Interviewer: The target is a bacterial polar amino acid transport system ATP-binding protein.

Target sequence: MTVIDNVMITPTKIKRWPRAEVEQNAINILTRVGLAHRLHAYPDQLSGGQQQRVAIARALALKPKVLFLDEVTAALDPELVNEVLDTIRELASDGITMFIVSHEMSFVREVSSKVVFMAGGHVVETGTPQQVFDAPQEARTREFVGKILRH

Starting minibinder: MVYFVLQKKLTEKSLRALIRFLAEERGEELIEIQFPPKKKDGRTLHITALLSGGESYIEIVEEDEDEDQ

Predicted starting complex, target first:
């Protein structure tokens, strides 16, 4: 299946949404993630960074209320990381609600409105990046942040 | 709104808590959530959550080195 077929398959085959509308939306999304020139490419013709942006596009095609990005750059060669980060910046500027888990600290501090510290499957503390990273109120948060910032 | 989740890795338990957290911030209630079987669709995981405001689709994009399903 081509890139655009991969983005369109679930909305058309599973959700049964009108194909013409799904196709236009898929083209718009793939343009947004910087793949307008690769609509008819096959996945094995893509870099890891391009494949990851296809995965993001595929997720967006279902018009989700929330998008979770879980370490989406961790397996990429360093030269490809910025392509995916630029895509996430574009999505953030569009107002899409996202939860991001990432080790790219300067990036997440740039794009995040709020930080949510989790421990034991629970929300422990929330606040702006400045509040949570520079002035954590909870001891568990201070301990975790201290470990991250040493790296 | 963009939230940074400060933890090492998302788990089903943490995902449920985050979805509930978001619902409550918007004045809604998480009624039910369906996690798919452990099968993954390449790099994505599709979750359906029923909130008090209606059914919502949640998409999770992960790194490629998770289990091949």
């Amino acid at each position: 299946m081509t890139v655009i077929d991969n983005v369109m398959i679930t909305p058309t085959k599973i959700k049964r949404w009108p194909r013409a509308e799904v196709e236009q939306n898929a083209i718009n999304i793939l343009t947004r993630v910087g793949l307008a020139h690769r609509l008819h490419a096959y996945p094995d013709q893509l870099s890891g960074g391009q494949q990851q942006r296809v995965a993001i596009a595929r997720a967006l095609a279902l018009k989700p209320k929330v998008l979770f990005l879980d370490e989406v750059t961790a397996a990429l060669d360093p030269e490809l990381v910025n392509e995916v980060l630029d895509t996430i910046r574009e999505l953030a500027s569009d107002g899409i609600t996202m939860f991001i888990v990432s080790h790219e600290m300067s990036f997440v501090r740039e794009v995040s409105s709020k930080v949510v510290f989790m421990a034991g499957g629970h929300v422990v503390e929330t606040g702006t990046p400045q509040q949570v990273f520079d002035a954590p109120q909870e001891a568990r948060t201070r301990e975790f942040v201290g470990k991250i910032l040493r790296h | 709104m963009v939230y940074f989740v400060l933890q090492k890795k998302l788990t089903e338990k943490s995902l449920r808590a985050l979805i509930r957290f978001l619902a409550e911030e918007r004045g809604e209630e998480l009624i039910e959530i369906q996690f798919p079987p452990k099968k993954k669709d390449g790099r994505t995981l599709h979750i359906t959550a029923l909130l008090s405001g209606g059914e919502s689709y949640i998409e999770i994009v992960e790194e490629d080195e998770d289990e091949d399903q």

Designer: All structures and binding changes here are computed, and none is confirmed by measurement.

Interviewer: What does K9->R do in the binder?

Designer: It is predicted to be harmless. K9, in a loop, has no steady partner, and arginine only grazes target D70 and V101. The parent sequence, meaning the best so far, stays.

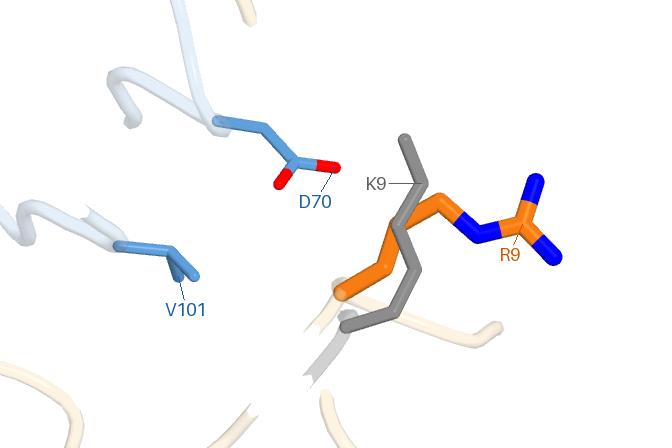
K9->R near target D70 and V101, with the old side chain gray, the new one orange and target residues blue. Here and below, any dashes link polar atoms that lie close in one sampled model; only those that persist from model to model count as bonds in the text.

Interviewer: And E59->Q, in the fourth strand?

Designer: Computed binding holds level, so E59 stays. Both residues lie against target A59, L62 and P64 and form backbone hydrogen bonds with its V66 and F68. The charge seems dispensable.

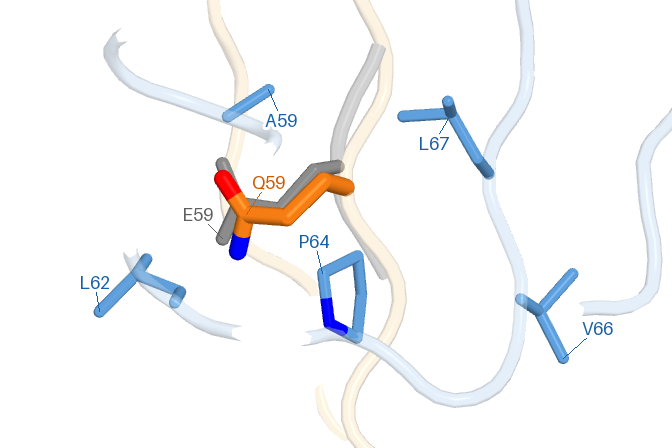
E59->Q with target A59, L62, P64 and V66.

Interviewer: What about V5->F, in the first strand?

Designer: It underperforms in silico and is dropped. Phenylalanine keeps the backbone bond to target I100 but trades target F99 for M118, while binder Q7 and L10 lose contacts. The ring may crowd a site that suits compact valine.

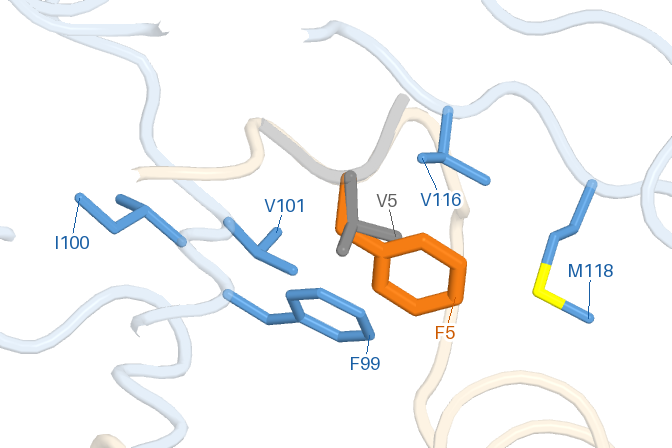
V5->F with target F99, I100, V101 and M118.

Interviewer: How do Y3->F and K13->R fare together?

Designer: The prediction is unchanged, and neither is kept. Without its hydroxyl, position 3 loses target T97 but still rests on F99, K114 and V116. In the first helix, arginine bonds to the backbone of target G120 just as lysine does.

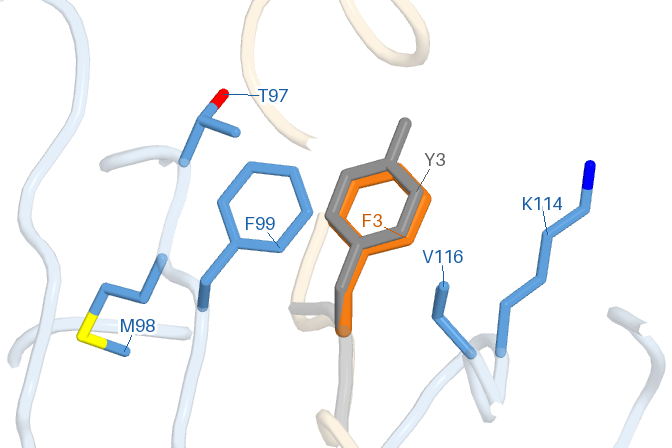
Y3->F with target T97, F99, K114 and V116.

Interviewer: And M1->Q, at the binder's tip?

Designer: Computed binding hardly moves, so methionine remains. Glutamine gives up contact with target S113 but preserves the bond to M98, which needs only backbone atoms.

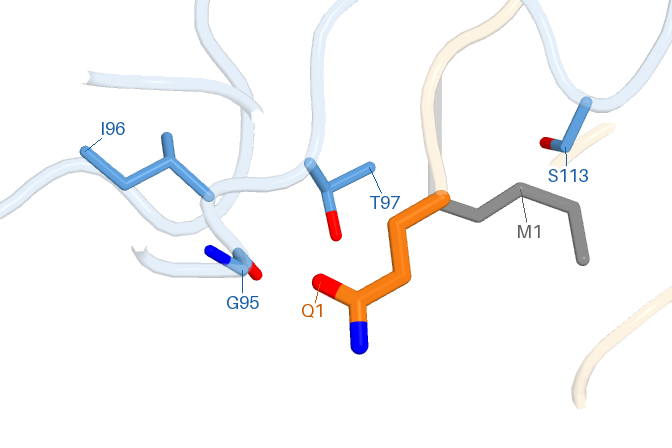
M1->Q with target T97 and S113.

Interviewer: What happens with K8->Q?

Designer: It is neutral in silico and is left behind. This loop residue shifts from target F144 to H103, apparently an even exchange.

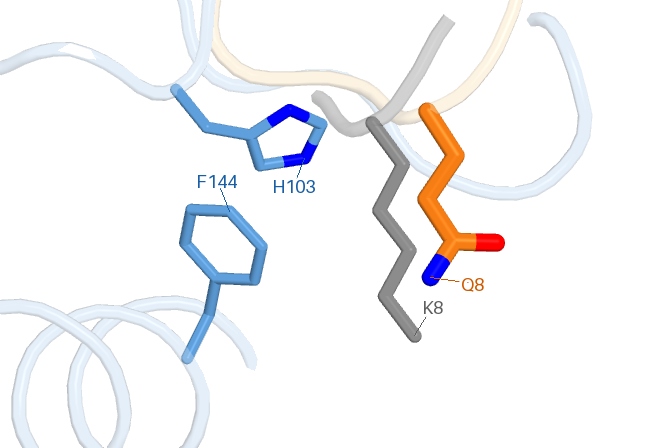
K8->Q with target H103 and F144.

Interviewer: What of L6->T with S56->T?

Designer: The pair is predicted to improve binding and enters the parent sequence. Just past the first strand, leucine nestles among target V115, F117, F133 and F144. Threonine keeps F117 and F144, adds M105, and offers its hydroxyl to the backbone of target V116 and M118, which may secure the strand's end. Position 56 goes from touching target K65 to brushing V66. Their separate contributions are unknown.

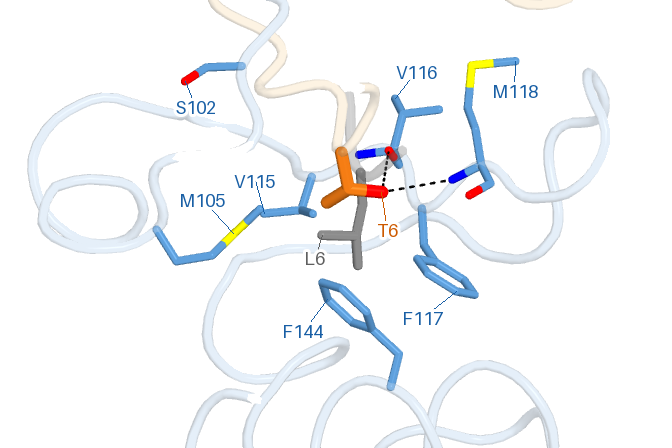
L6->T with target M105, V116, F117, M118 and F144.

Interviewer: Does K39->R matter?

Designer: Not to computed binding. Neither side chain in this loop steadily reaches the target, and lysine stays.

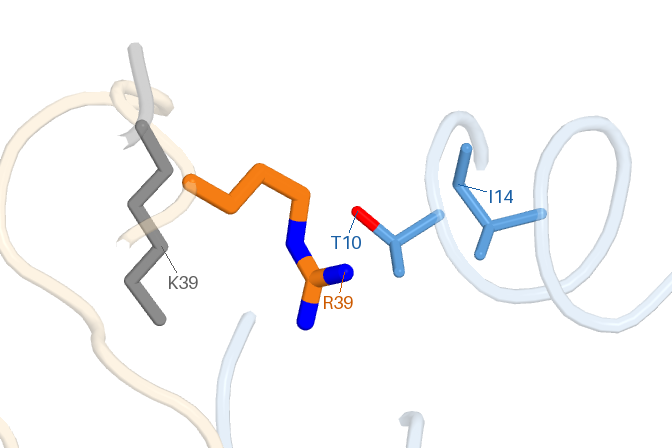
K39->R with target T10 and I14.

Interviewer: And H46->Y, in the third strand?

Designer: It is predicted to be harmless, though it is not adopted. Histidine only skims target L62, and tyrosine finds no lasting partner.

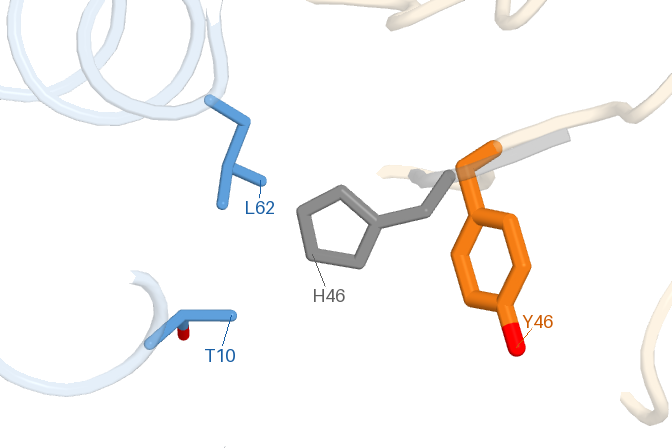
H46->Y with target T10 and L62.

Interviewer: How about K39->R, I60->V and E67->L together?

Designer: This design ties with the parent sequence in silico and is set aside. Valine touches target F68 as isoleucine does, while positions 39 and 67 make no steady contact before or after.

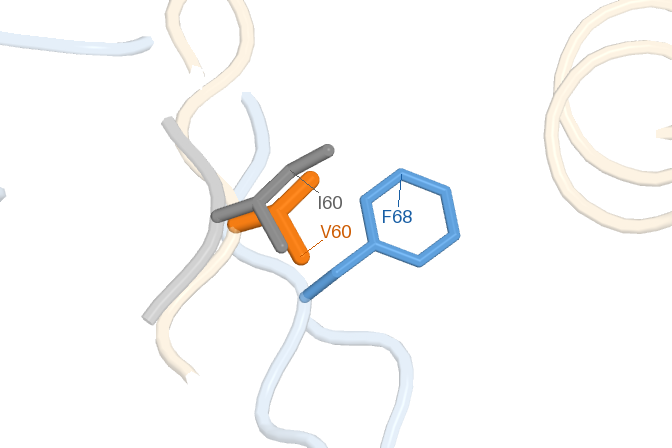
I60->V with target F68.

Interviewer: What comes of V5->L, L15->E and E25->D?

Designer: Computed binding goes down sharply, so all are discarded. Glutamate at helix position 15 largely loses leucine's contact with target F68 and puts a charge beside that ring, a plausible cost. L5 gains target V116 but loses M118 and the backbone bond to S102. D25 retains the salt bridge to target K114. No single replacement can be blamed.

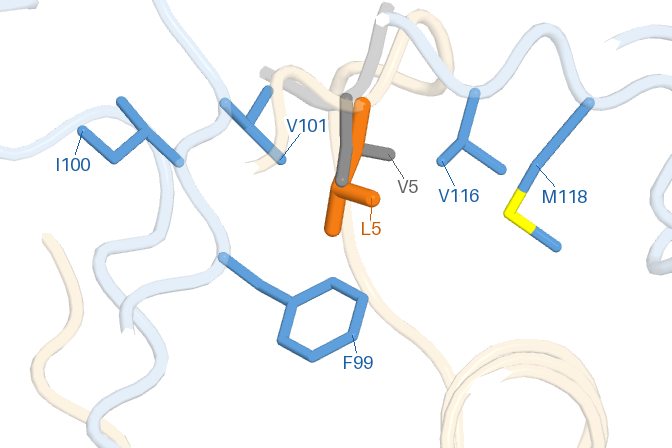
V5->L with target F99, I100, V101, V116 and M118.

Interviewer: And E67->L alone?

Designer: It outperforms the parent sequence in silico and is carried forward. Glutamate in the binder's tail has no stable partner, whereas leucine settles against target P43, Q51, V54 and A55. Binder E65 gains a salt bridge, and D66 a backbone hydrogen bond, with target R58. A hydrophobic anchor seems to hold the acidic tail down. Why it fails to dock alongside K39->R and I60->V is unclear.

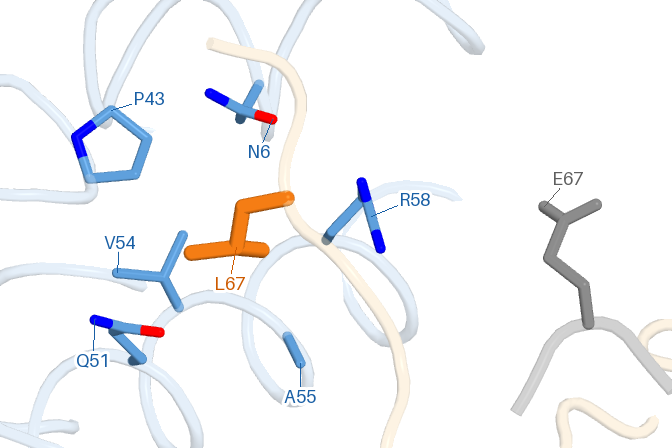
E67->L, with the old binder laid onto the new pose, beside target P43, Q51, V54, A55 and R58.

Interviewer: What does E59->M do?

Designer: It is predicted to impair binding severely and is rejected. Its own contacts match glutamate's, but the tail loses its bonds to target R58, and L67 loses target A55. Since glutamine is tolerated in an earlier design, polarity may matter here, though the local contacts don't show why.

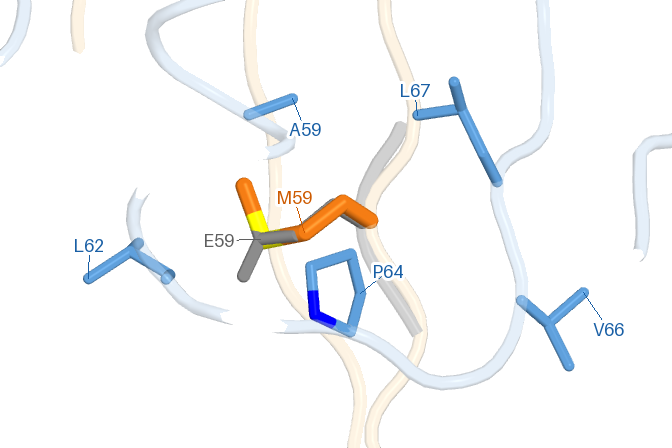
E59->M with target A59, L62, P64 and V66.

Interviewer: And Q7->Y with A17->Y?

Designer: Computed binding goes down, and neither is retained. Loop position 7 exchanges target V101 and a backbone bond with S102 for contact with M118. On the helix, Y17 presses on target M118, G121, H122 and V123, while binder K13 loses its bond to H122. The added bulk may displace more useful interactions.

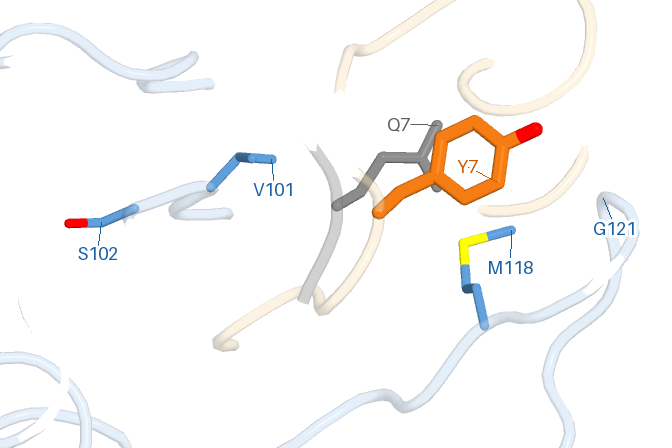
Q7->Y with target V101, S102, M118 and G121.

Interviewer: What about T6->L and L67->E, restoring the starting residues?

Designer: That design underperforms badly in silico, so T6 and L67 stay. L6 regains its hydrophobic neighbours but lacks threonine's hydroxyl bonds to the target backbone. E67 lets go of the target, and the tail's bonds to target R58 vanish. Both changes could contribute.

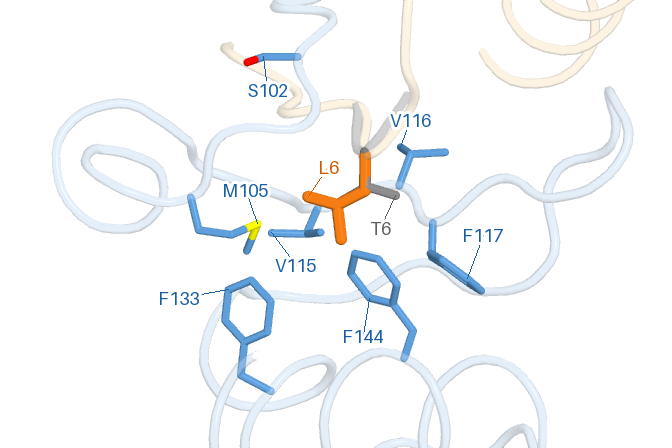
T6->L with target V115, V116, F117, F133 and F144.

Interviewer: How do K8->R, K9->R and K39->R fare?

Designer: Together they are predicted to be harmful, and the lysines remain. Position 8 still touches target H103, position 9 still grazes target D70, and position 39 stays free. The contacts don't explain the decline.

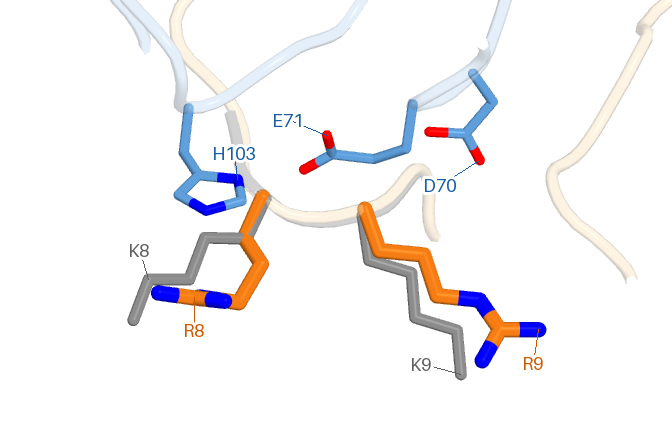
K8->R and K9->R with target D70, E71 and H103.

Interviewer: And E59->W with I60->F?

Designer: Computed binding goes down steeply, and both are dropped. W59 meets the same target residues as glutamate, and F60 still touches target F68. The contacts give no cause, though a preference for polarity at 59 would fit.

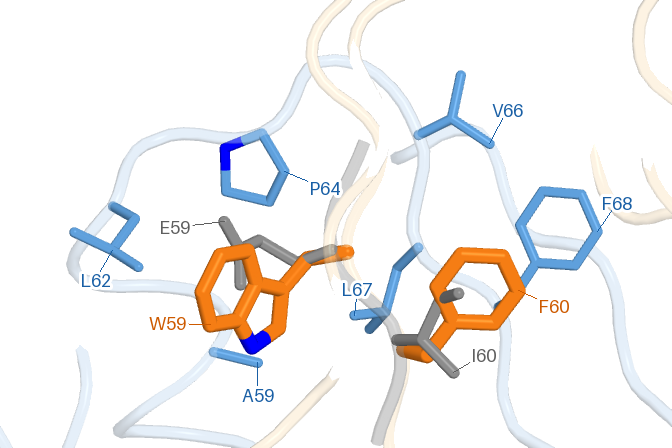
E59->W and I60->F with target A59, L62, P64 and F68.

Interviewer: What of L15->M, E63->A and E65->A?

Designer: The combination is predicted to be helpful and becomes the parent sequence. M15 keeps a hydrophobic contact with target F68. In the tail, A63 retains backbone bonds to target Q52 and D70 while shedding a charge beside the target's acidic E71. A65 swaps the salt bridge with target R58 for a backbone bond and leans on Q51 and Q52. Less charge repulsion may help, but no replacement is isolated.

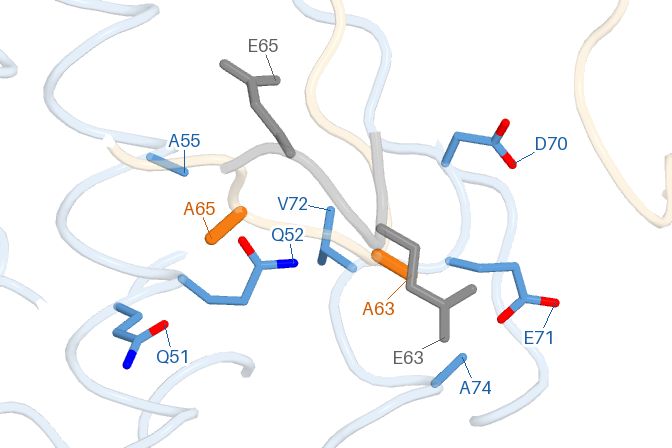
E63->A and E65->A with target Q51, Q52, D70 and E71.

Interviewer: Which design is best overall?

Designer: That last one, which far outperforms the start in silico and has a confidently predicted interface. It carries L6->T, L15->M, S56->T, E63->A, E65->A and E67->L.

Final sequence: MVYFVTQKKLTEKSMRALIRFLAEERGEELIEIQFPPKKKDGRTLHITALLSGGETYIEIVEADADLDQ

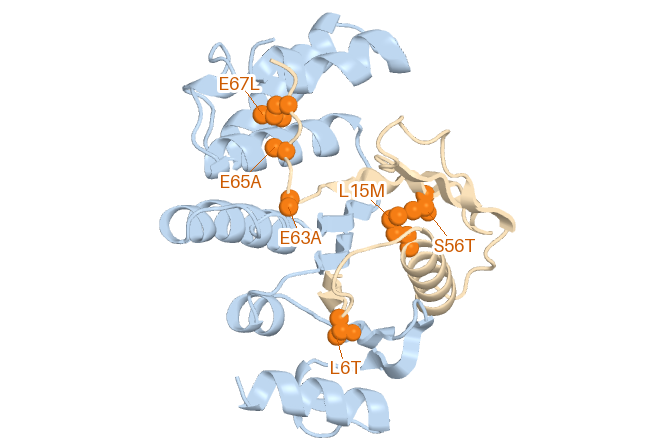
The final complex, with the target pale blue, the binder pale orange and side chains that differ from the start as orange spheres.

Interviewer: What does this target want from a binder?

Designer: The predictions favor two strands that pair with the target's backbone: binder residues 1 to 6 along target M98 to I100 and K114 to M118, and 57 to 63 along target K65 to D70. In the binder, they favor an aromatic at 3, compact valine at 5, probably threonine at 6, and polar glutamate or glutamine at 59. Hydrophobic residues at 15, 58 and 60 cover target F68, and leucine at 67 anchors the tail, the only gain traced to a single replacement. Alanines at 63 and 65 appear to suit that tail.

The predictions disfavor phenylalanine at 5 and methionine at 59. Less certainly, because these come in combinations, they disfavor a charge at 15, large rings at 7, 17, 59 and 60, and arginines at 8, 9 and 39 together.